Side-chain swaps in a minibinder against a response regulator receiver protein

The site on this alphaproteobacterial response regulator receiver protein mixes two kinds of chemistry. Leucine and aromatic side chains sit among arginines, lysine and acidic residues, so a binder has to cover nonpolar surface while accommodating the charges around it. All structures and binding effects described here come from computation, and none has been measured.

Target sequence: MGRALRIAVVVEDDRAVRDLAAAILEETDLQVVEVESGEEALYHLKQHAEEVELVFTDVRLPCLFDGVDLARAISTRWPWIKVVVTSGAPGDRLNHLPTSATYLPKPWSALDVLIAAERAGQAL

Starting binder, 90 residues: QNILEAEFERLKKRVDDEELKELLELMYEIALEAMEEEGLDGMSEEELEDYARQLNDSFNDLLRFFERNRGGGGSRSVLARRRRRRRRRR

Structure prediction before any mutation:
């Protein structure tokens, strides 16, 4: 009976963008967890990584490390987790994105988000 | 490196909770990995001091958040909040 919870973690400090991404992903069967920083995402992942299917993160995040750092940390520690990284202006940071992560440029539509989330899971 | 490591060890001494120590260790490992990815062996002492300051500030913010979420087995993290749609049917 151990049906795994399917969680998407949305990592974004801008409330409007966070709410929009979360609303889009809730159109899937995923349960959405919203956090405002990479460190807060790590706190959740330490406790619940086995239930997390997707992390959807902005590149620019407050605090110590950004979404690219987070994506790399996830790829090595929780490789089953799909990662979508979004940015309006990634600059050189895109060169540091793990090959397993999917990049989604801003601005995006709801369809763009859903396709990116699907590709992260299928392409791997 | 030495300055960042010293700050990490100082932060560990402030924490009695093993879960928080593990989180601090994870944050430190990721910070080191980020530094290595960007070629951080070439960072100036001033850049390392700034990074150490950011580590301290980030961890202090998480300490306050974590303390509000320490409820034992029945508590859920405030970070892990389910979103509900605005429109609800009755």
């Amino acid at each position: 009976m151990g049906r795994a919870l399917r969680i998407a973690v949305v990592v974004e400090d801008d409330r409007a963008v966070r709410d929009l991404a979360a609303a889009i992903l809730e159109e899937t069967d995923l349960q959405v967890v919203e956090v405002e920083s990479g460190e807060e995402a790590l706190y959740h992942l330490k406790q619940h990584a086995e239930e997390v299917e997707l992390v959807f993160t902005d590149v620019r995040l407050p605090c110590l490390f950004d979404g690219v750092d987070l994506a790399r940390a996830i790829s090595t520690r929780w490789p089953w987790i799909k990662v979508v990284v979004t940015s309006g202006a990634p600059g050189d940071r895109l060169n540091h994105l793990p090959t397993s992560a999917t990049y989604l440029p801003k601005p995006w539509s709801a369809l763009d988000v859903l396709i990116a989330a699907e590709r992260a899971g299928q392409a791997l | 490196q030495n300055i960042l490591e010293a700050e990490f060890e100082r932060l560990k001494k402030r924490v009695d909770d093993e879960e928080l120590k593990e989180l601090l260790e994870l944050m430190y490992e990721i910070a080191l990995e980020a530094m290595e990815e960007e070629g951080l062996d070439g960072m100036s002492e001033e850049e390392l001091e700034d990074y150490a300051r950011q580590l301290n500030d980030s961890f202090n913010d998480l300490l306050r958040f974590f303390e509000r979420n320490r409820g034992g087995g029945g508590s859920r993290s405030v970070l892990a909040r389910r979103r509900r749609r605005r429109r609800r049917r009755r």

The binder initially meets the site with its second and third helices and part of its C-terminal loop. Each step makes one or more swaps in the parent, meaning the best design up to that point.

Step 1. In the binder's second helix, glutamate 22 goes to glutamine and leucine 26 to glutamate. Glu22 forms a salt bridge with target Lys46, and Leu26 rests against target Leu42, Lys46 and Arg77. Judged against the parent, the pair confers greatly diminished predicted binding and is dropped. The complex can no longer be modelled reliably, so the new contacts are unknown. Removing a salt bridge and placing a charge beside a leucine could each be costly.

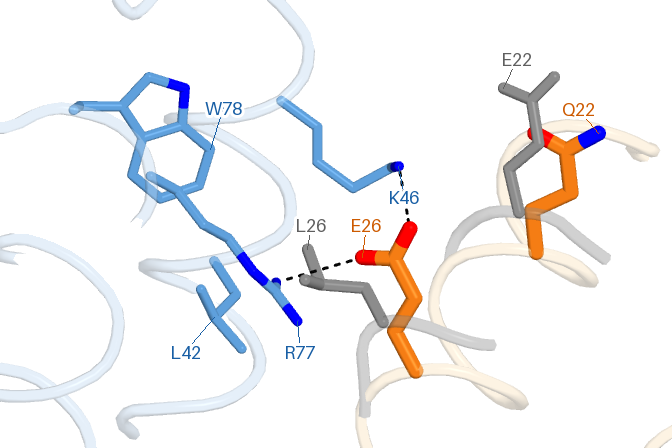
Leucine 26 to glutamate and glutamate 22 to glutamine near target Leu42, Lys46, Arg77 and Trp78, with old side chains gray, new ones orange and target residues blue. Here and below, any dashes link polar atoms that lie close in one sampled model; some don't hold up in repeat predictions, and the text doesn't count them.

Step 2. In the same helix, glutamate 19 goes to isoleucine and alanine 31 to leucine. Glu19 grazes target Lys46 and Gln47, while Ala31 lies against target Leu64. With these swaps, predicted binding improves, and both enter the parent. Ile19 meets target Tyr43, Leu31 spans target Leu64 and Phe65, and binder Met27 also reaches that phenylalanine. Fuller nonpolar coverage probably outweighs the loss of binder Ala34's contact with target Asp69 and binder Glu38's salt bridge to target Arg93. Neither swap can be credited alone.

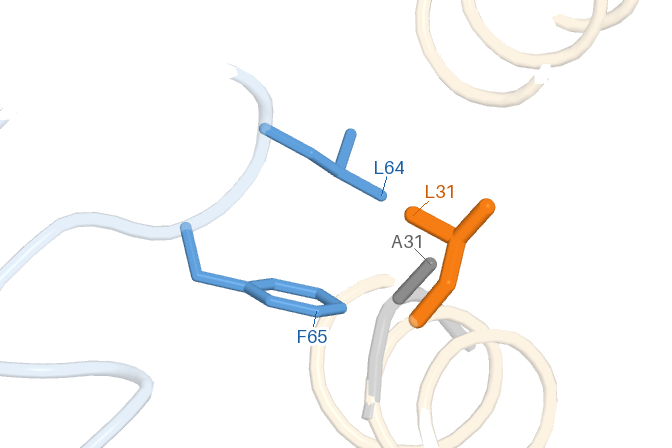
Alanine 31 to leucine, with target Leu64 and Phe65.

Step 3. Consider glutamine 54 to tryptophan with arginine 76 to threonine. Gln54, in the third helix, leans on target Leu64, whereas Arg76, in the C-terminal loop, has no lasting partner. Relative to the parent, predicted affinity is sharply lowered, and the pair is discarded. No trustworthy binding arrangement emerges. The bulky indole may crowd the target loop carrying Leu64, but the two effects cannot be separated.

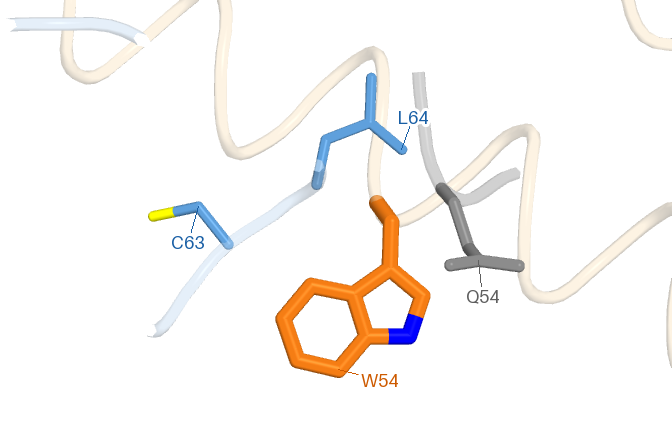
Glutamine 54 to tryptophan, with target Cys63 and Leu64.

Step 4. Arginine 82 to leucine alters a C-terminal residue that only brushes target Val32. Judged against the parent, the swap confers diminished predicted binding and is not kept. Leu82 is similarly marginal, beside target Val33, but the binder repositions, separating its Leu31 from target Leu64 and its Glu37 from target His96. Those distant losses may matter, although the local contacts do not explain them.

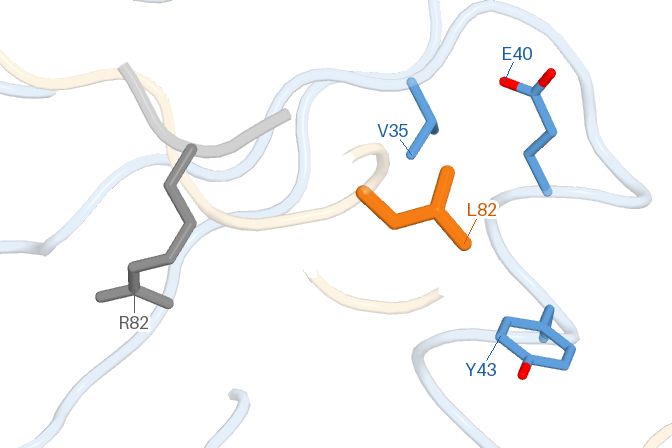
Arginine 82 to leucine, with target Val35, Glu40 and Tyr43 and the old binder laid onto the new pose.

Step 5. Phenylalanine 66 to histidine changes a third-helix ring that lies against target Tyr43. With this swap, predicted binding improves greatly, and His66 joins the parent. The histidine keeps the ring contact and adds a hydrogen bond to the tyrosine. As the binder resettles, its Leu62 also meets Tyr43 and its Glu22 lies against target Lys46. The likely advantage is that imidazole can engage both the aromatic and the polar character of tyrosine, whereas a phenyl ring has no conventional hydrogen-bonding group.

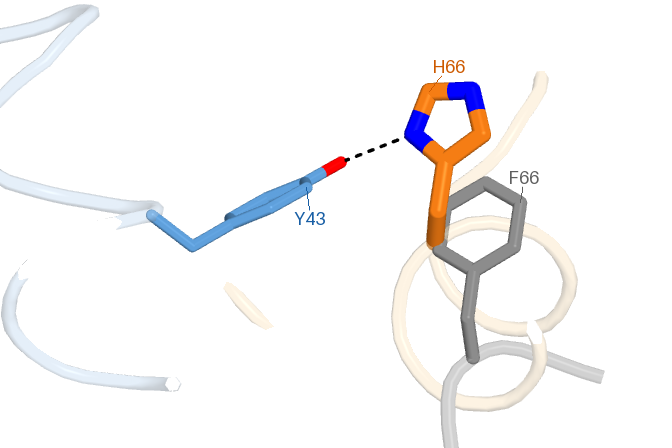
Phenylalanine 66 to histidine, with target Tyr43.

Step 6. Consider alanine 80 to leucine, at a C-terminal position that now makes no persistent contact. Relative to the parent, predicted affinity is neither raised nor lowered, so alanine stays. The binder moves, and Leu80 skims target Val33 and His44, probably burying too little surface to help.

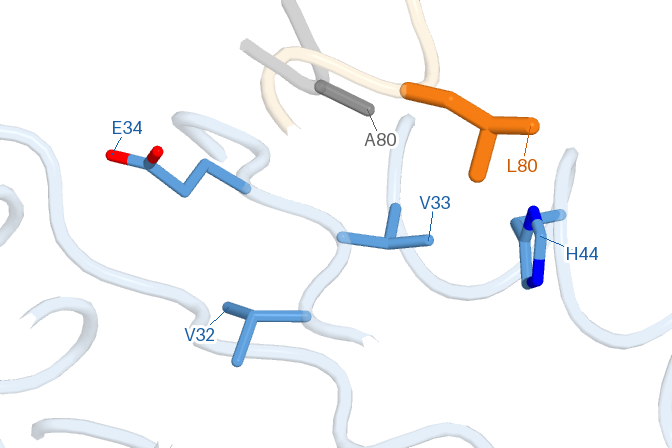
Alanine 80 to leucine, with target Val32, Val33, Glu34 and His44.

Step 7. Arginine 76 to leucine replaces a loop residue that, in the present parent, hydrogen-bonds to target Gln31. Judged against the parent, the swap confers essentially no change in predicted binding and is set aside. Leu76 finds no stable partner, while binder Ile30 gains contact with target Arg77. The hydrogen bond appears dispensable, which points suspicion toward Trp54 in step 3, though threonine at 76 is not tested alone.

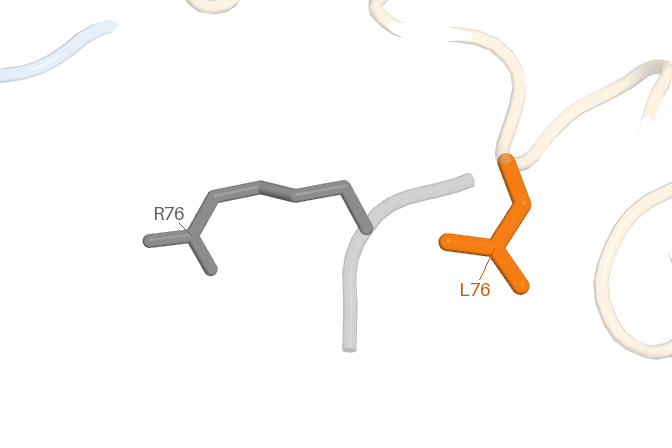
Arginine 76 to leucine, with the old binder laid onto the new pose and no target residue near enough to draw.

Step 8. Methionine 27 to histidine changes a second-helix residue seated against target Phe65. With this swap, predicted binding weakens severely, and methionine is retained. His27 holds no consistent contact. Binder Leu26 also leaves target Leu42, binder Leu31 leaves target Phe65, and binder Ser58 loses its hydrogen bond to the backbone of target Leu64. A rigid, polar ring apparently cannot fill the space that flexible methionine occupies, and the surrounding interface loosens.

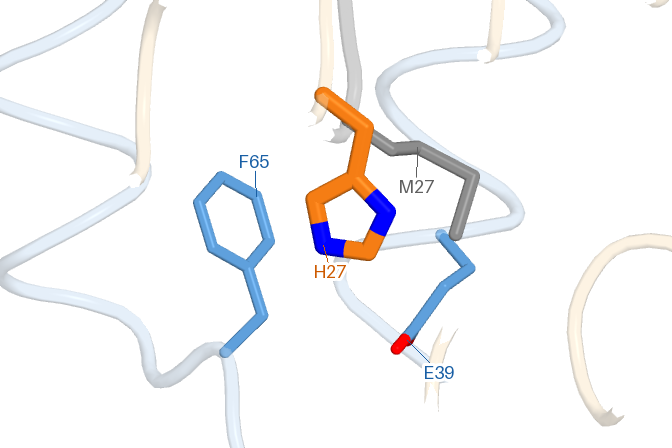
Methionine 27 to histidine, with target Glu39 and Phe65.

Step 9. Consider aspartate 61 to glutamine, where the third helix makes glancing contact with target Cys63. Relative to the parent, predicted affinity is about level, and the swap is not adopted. Although the binder repositions, Gln61 approaches Cys63 just as lightly, suggesting that the charge here contributes little.

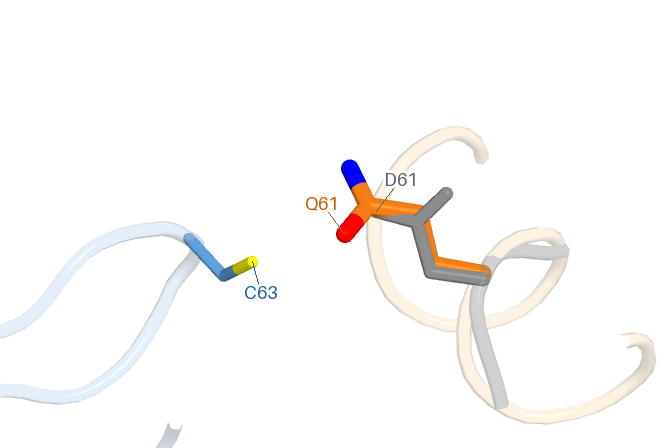
Aspartate 61 to glutamine, with target Cys63.

Step 10. Leucine 40 to methionine is combined with alanine 80 to leucine. Both are binder loop positions without a regular target partner. Judged against the parent, the pair confers no appreciable change in predicted binding, and neither is kept. In an altered placement, Met40 remains unengaged and Leu80 grazes target Glu34, so little new interface seems to form.

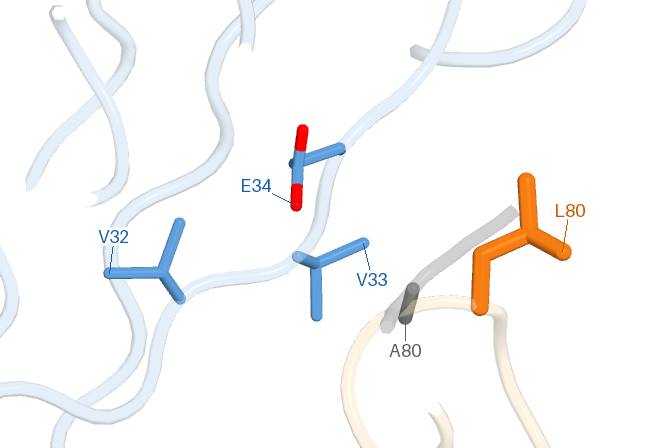
Alanine 80 to leucine, with target Val32, Val33 and Glu34.

Step 11. Glutamate 47 to glutamine removes a charge from a third-helix position that does not engage the target. With this swap, predicted binding holds steady, and the parent stands. The binder's new glutamine likewise has no partner, consistent with a position outside the interface.

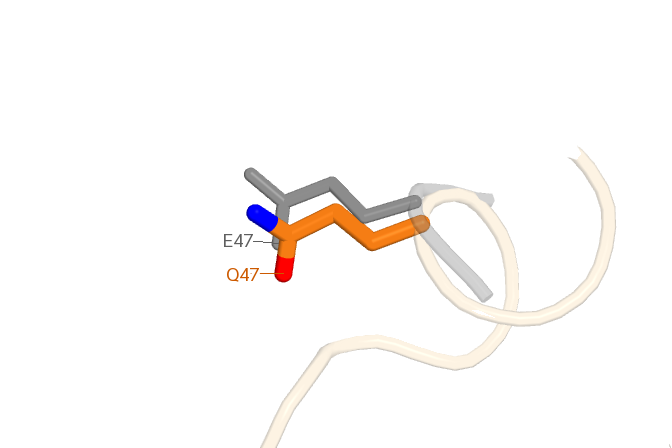
Glutamate 47 to glutamine, with no target residue near enough to draw.

Step 12. Consider leucine 62 to tyrosine with arginine 82 to lysine. Leu62, in the third helix, contacts target Glu39 and Tyr43, while Arg82 now has no stable contact. Relative to the parent, predicted affinity is greatly lowered, and both are rejected. Tyr62 extends to target Glu40, Lys82 meets target Val33, and the displaced binder makes new contacts with target Tyr43 and Lys46. However, binder Leu31, Gln54 and Ser58 part from target Phe65, Leu64 and Glu39, respectively. The larger ring may lever the helices out of position, but replacing Arg82 is also unfavorable in step 4, so either swap could be responsible.

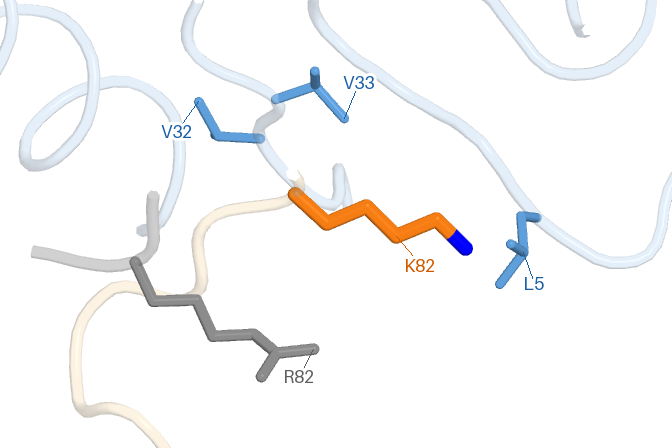
Arginine 82 to lysine, with target Leu5, Val32 and Val33 and the old binder laid onto the new pose.

Step 13. Serine 75 to glutamine lengthens a loop residue at the fringe of target His44 and His48. Judged against the parent, the swap confers no clear change in predicted binding and is left out. The binder adjusts, bringing its Ile30 against target Arg77, and Gln75 settles on no partner. The serine's faint contacts probably add little.

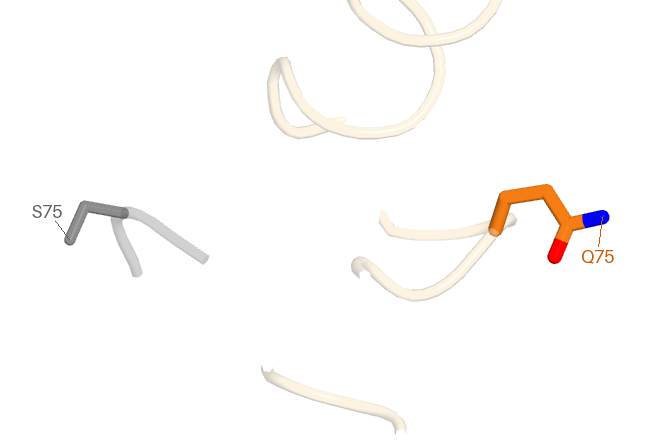
Serine 75 to glutamine, with the old binder laid onto the new pose and no target residue near enough to draw.

Step 14. Isoleucine 30 to valine accompanies leucine 79 to methionine. Ile30, in the second helix, sits among target Leu42, Phe65 and Ala73, while Leu79 in the loop is now unengaged. With these swaps, predicted binding holds roughly steady, and the parent is unchanged. The binder moves, Val30 keeps target Phe65 and Ala73 but loses Leu42, and Met79 reaches target Glu34. A smaller branched residue seems tolerable at 30, unless the methionine is masking a cost.

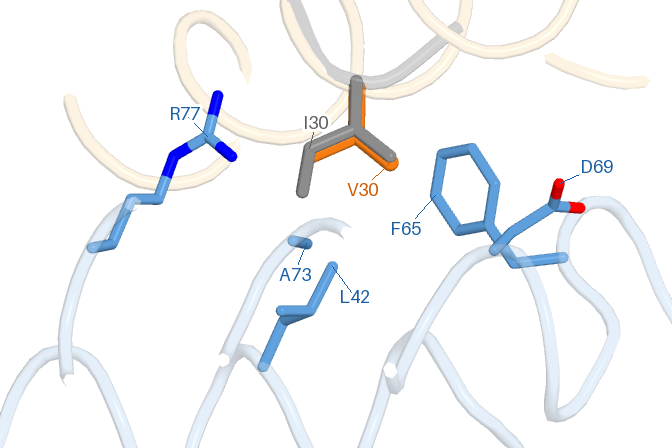
Isoleucine 30 to valine, with target Leu42, Phe65, Asp69, Ala73 and Arg77.

Step 15. Consider glutamate 33 to leucine, at a second-helix position that forms a salt bridge with target Arg77. Relative to the parent, predicted affinity is lowered, so glutamate stays. Leu33 merely brushes target Arg72. The binder slips, its Met27 and Leu31 leave target Phe65, and its Glu37 nears the like charge of target Asp69. Despite a new salt bridge from binder Glu22 to target Lys46, the original charge pair seems needed to keep the helix aligned.

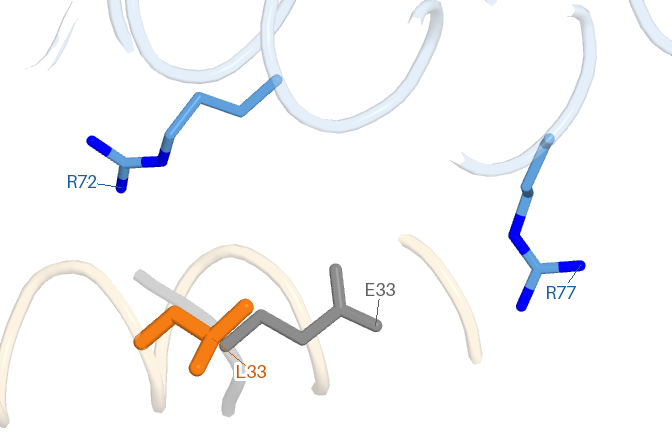
Glutamate 33 to leucine, with target Arg72 and Arg77.

Step 16. In the binder's third helix, phenylalanine 65 goes to isoleucine and histidine 66 to tryptophan. This phenylalanine covers target Glu40 and Tyr43, and His66 both touches and hydrogen-bonds to Tyr43. Judged against the parent, the pair confers diminished predicted binding and is dropped. Ile65 keeps only target Glu40, Trp66 touches the tyrosine without a hydrogen bond, and binder Leu62 withdraws from it. Binder Glu22 gains a salt bridge to target Lys46. Poorer engagement of Tyr43 is the likely cause, with each swap's share unknown.

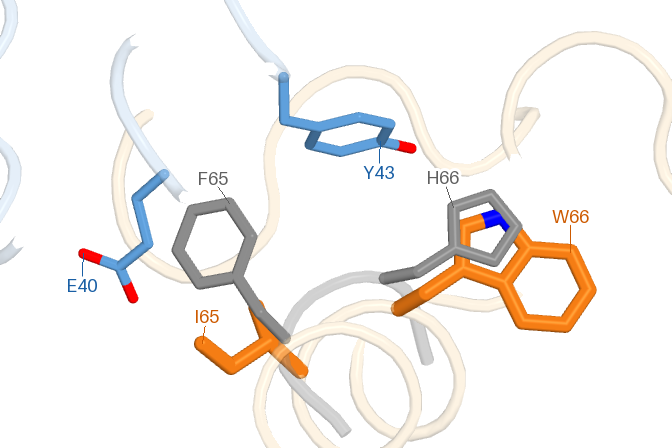
Phenylalanine 65 to isoleucine and histidine 66 to tryptophan, with target Glu40 and Tyr43.

Step 17. Leucine 55 to methionine alters a third-helix residue in light contact with target Leu64. With this swap, predicted binding weakens, and leucine is retained. Met55 touches Leu64 just as faintly, but binder Leu62 loses target Tyr43. The effect may be indirect, since the contacts at 55 do not account for it.

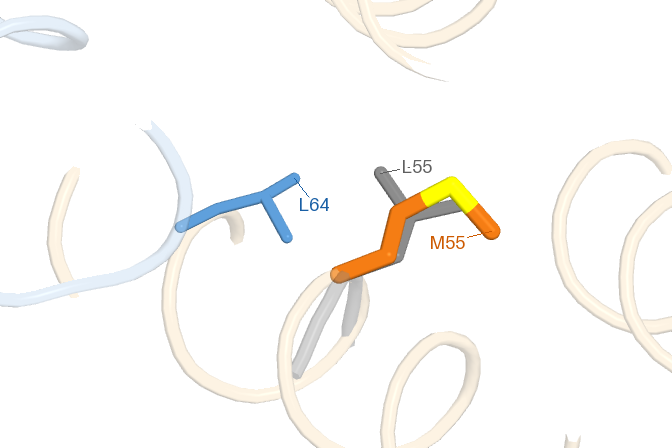
Leucine 55 to methionine, with target Leu64.

Step 18. Consider leucine 26 to glycine, which removes a second-helix side chain lying against target Leu42 and Arg77. Relative to the parent, predicted affinity is steeply lowered, and the swap is rejected. Gly26 scarcely reaches Leu42, and as the binder moves, its Glu22, Leu31 and Gln54 leave target Lys46, Phe65 and Leu64, respectively. Glycine probably leaves a cavity and may destabilize the helix. A need for nonpolar bulk here would also fit step 1.

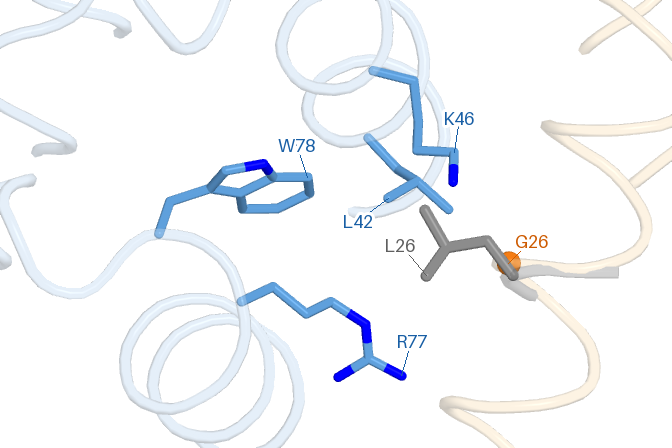
Leucine 26 to glycine, with target Leu42, Lys46, Arg77 and Trp78.

Step 19. Glutamate 38 to arginine is paired with alanine 80 to leucine. Glu38, in the second helix, forms a salt bridge with target Arg93 in this parent, while Ala80 has no fixed partner. Judged against the parent, the pair confers no real change in predicted binding and is not carried forward. Arg38 pairs with target Asp69 but sits near Arg93, binder Glu37 does the reverse, and Leu80 meets target Tyr43 and His44. The new attractions and repulsions plausibly cancel.

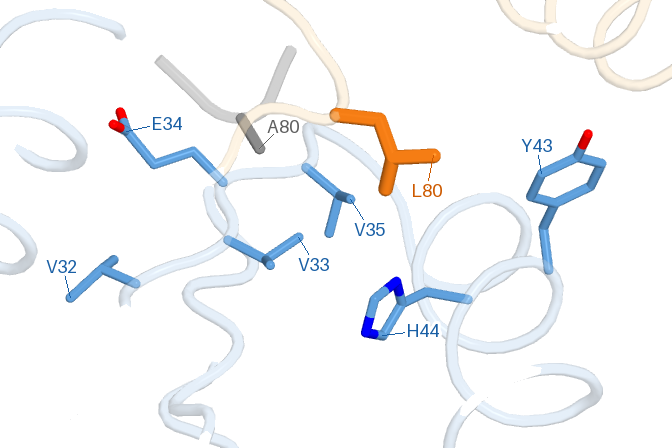
Alanine 80 to leucine, with target Val32, Val33, Glu34, Val35, Tyr43 and His44.

The best design overall is that of step 5, carrying glutamate 19 to isoleucine, alanine 31 to leucine and phenylalanine 66 to histidine. It is predicted to bind far better than the start, with a confidently modelled interface in which Ile19 now rests against target Gln47.

Final binder: QNILEAEFERLKKRVDDEILKELLELMYEILLEAMEEEGLDGMSEEELEDYARQLNDSFNDLLRFHERNRGGGGSRSVLARRRRRRRRRR

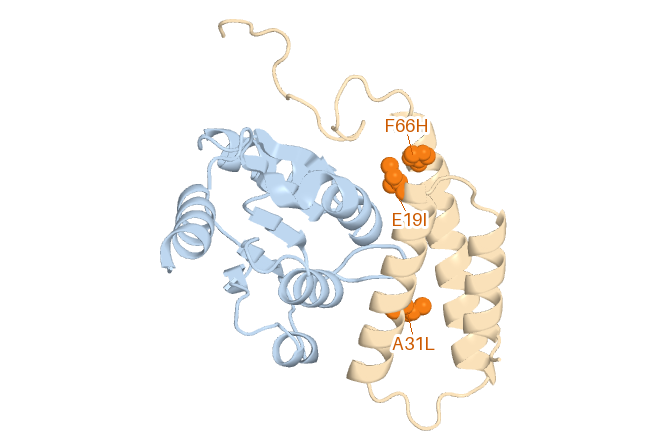
The whole final complex, with the target pale blue, the binder pale orange and side chains that differ from the start as orange spheres.

The predictions favor a continuous nonpolar face on the binder's second helix, with Leu23, Leu26, Met27, Ile30 and Leu31 covering target Leu42, Tyr43, Leu64, Phe65 and Ala73. Position 26 appears to need aliphatic bulk and position 27 a flexible nonpolar chain, while valine may suffice at 30. Beside this face, binder Glu29 and Glu33 pair with target Arg77, and the acid at 33 is worth preserving.

On the third helix, the predictions favor histidine at 66, where it can both touch and hydrogen-bond to target Tyr43, supported by binder Leu62 and Phe65. Binder Gln54 and Ser58 hold the target's Leu64 loop, and leucine is preferred to methionine at 55. Glycine at 26, histidine at 27 and leucine at 33 are best avoided. Glutamate at 26 and large aromatics at 54, 62 or 66 are suspect, though each appears only in combination. Added nonpolar bulk in the C-terminal loop brings no predicted gain, and Arg82 is best left in place.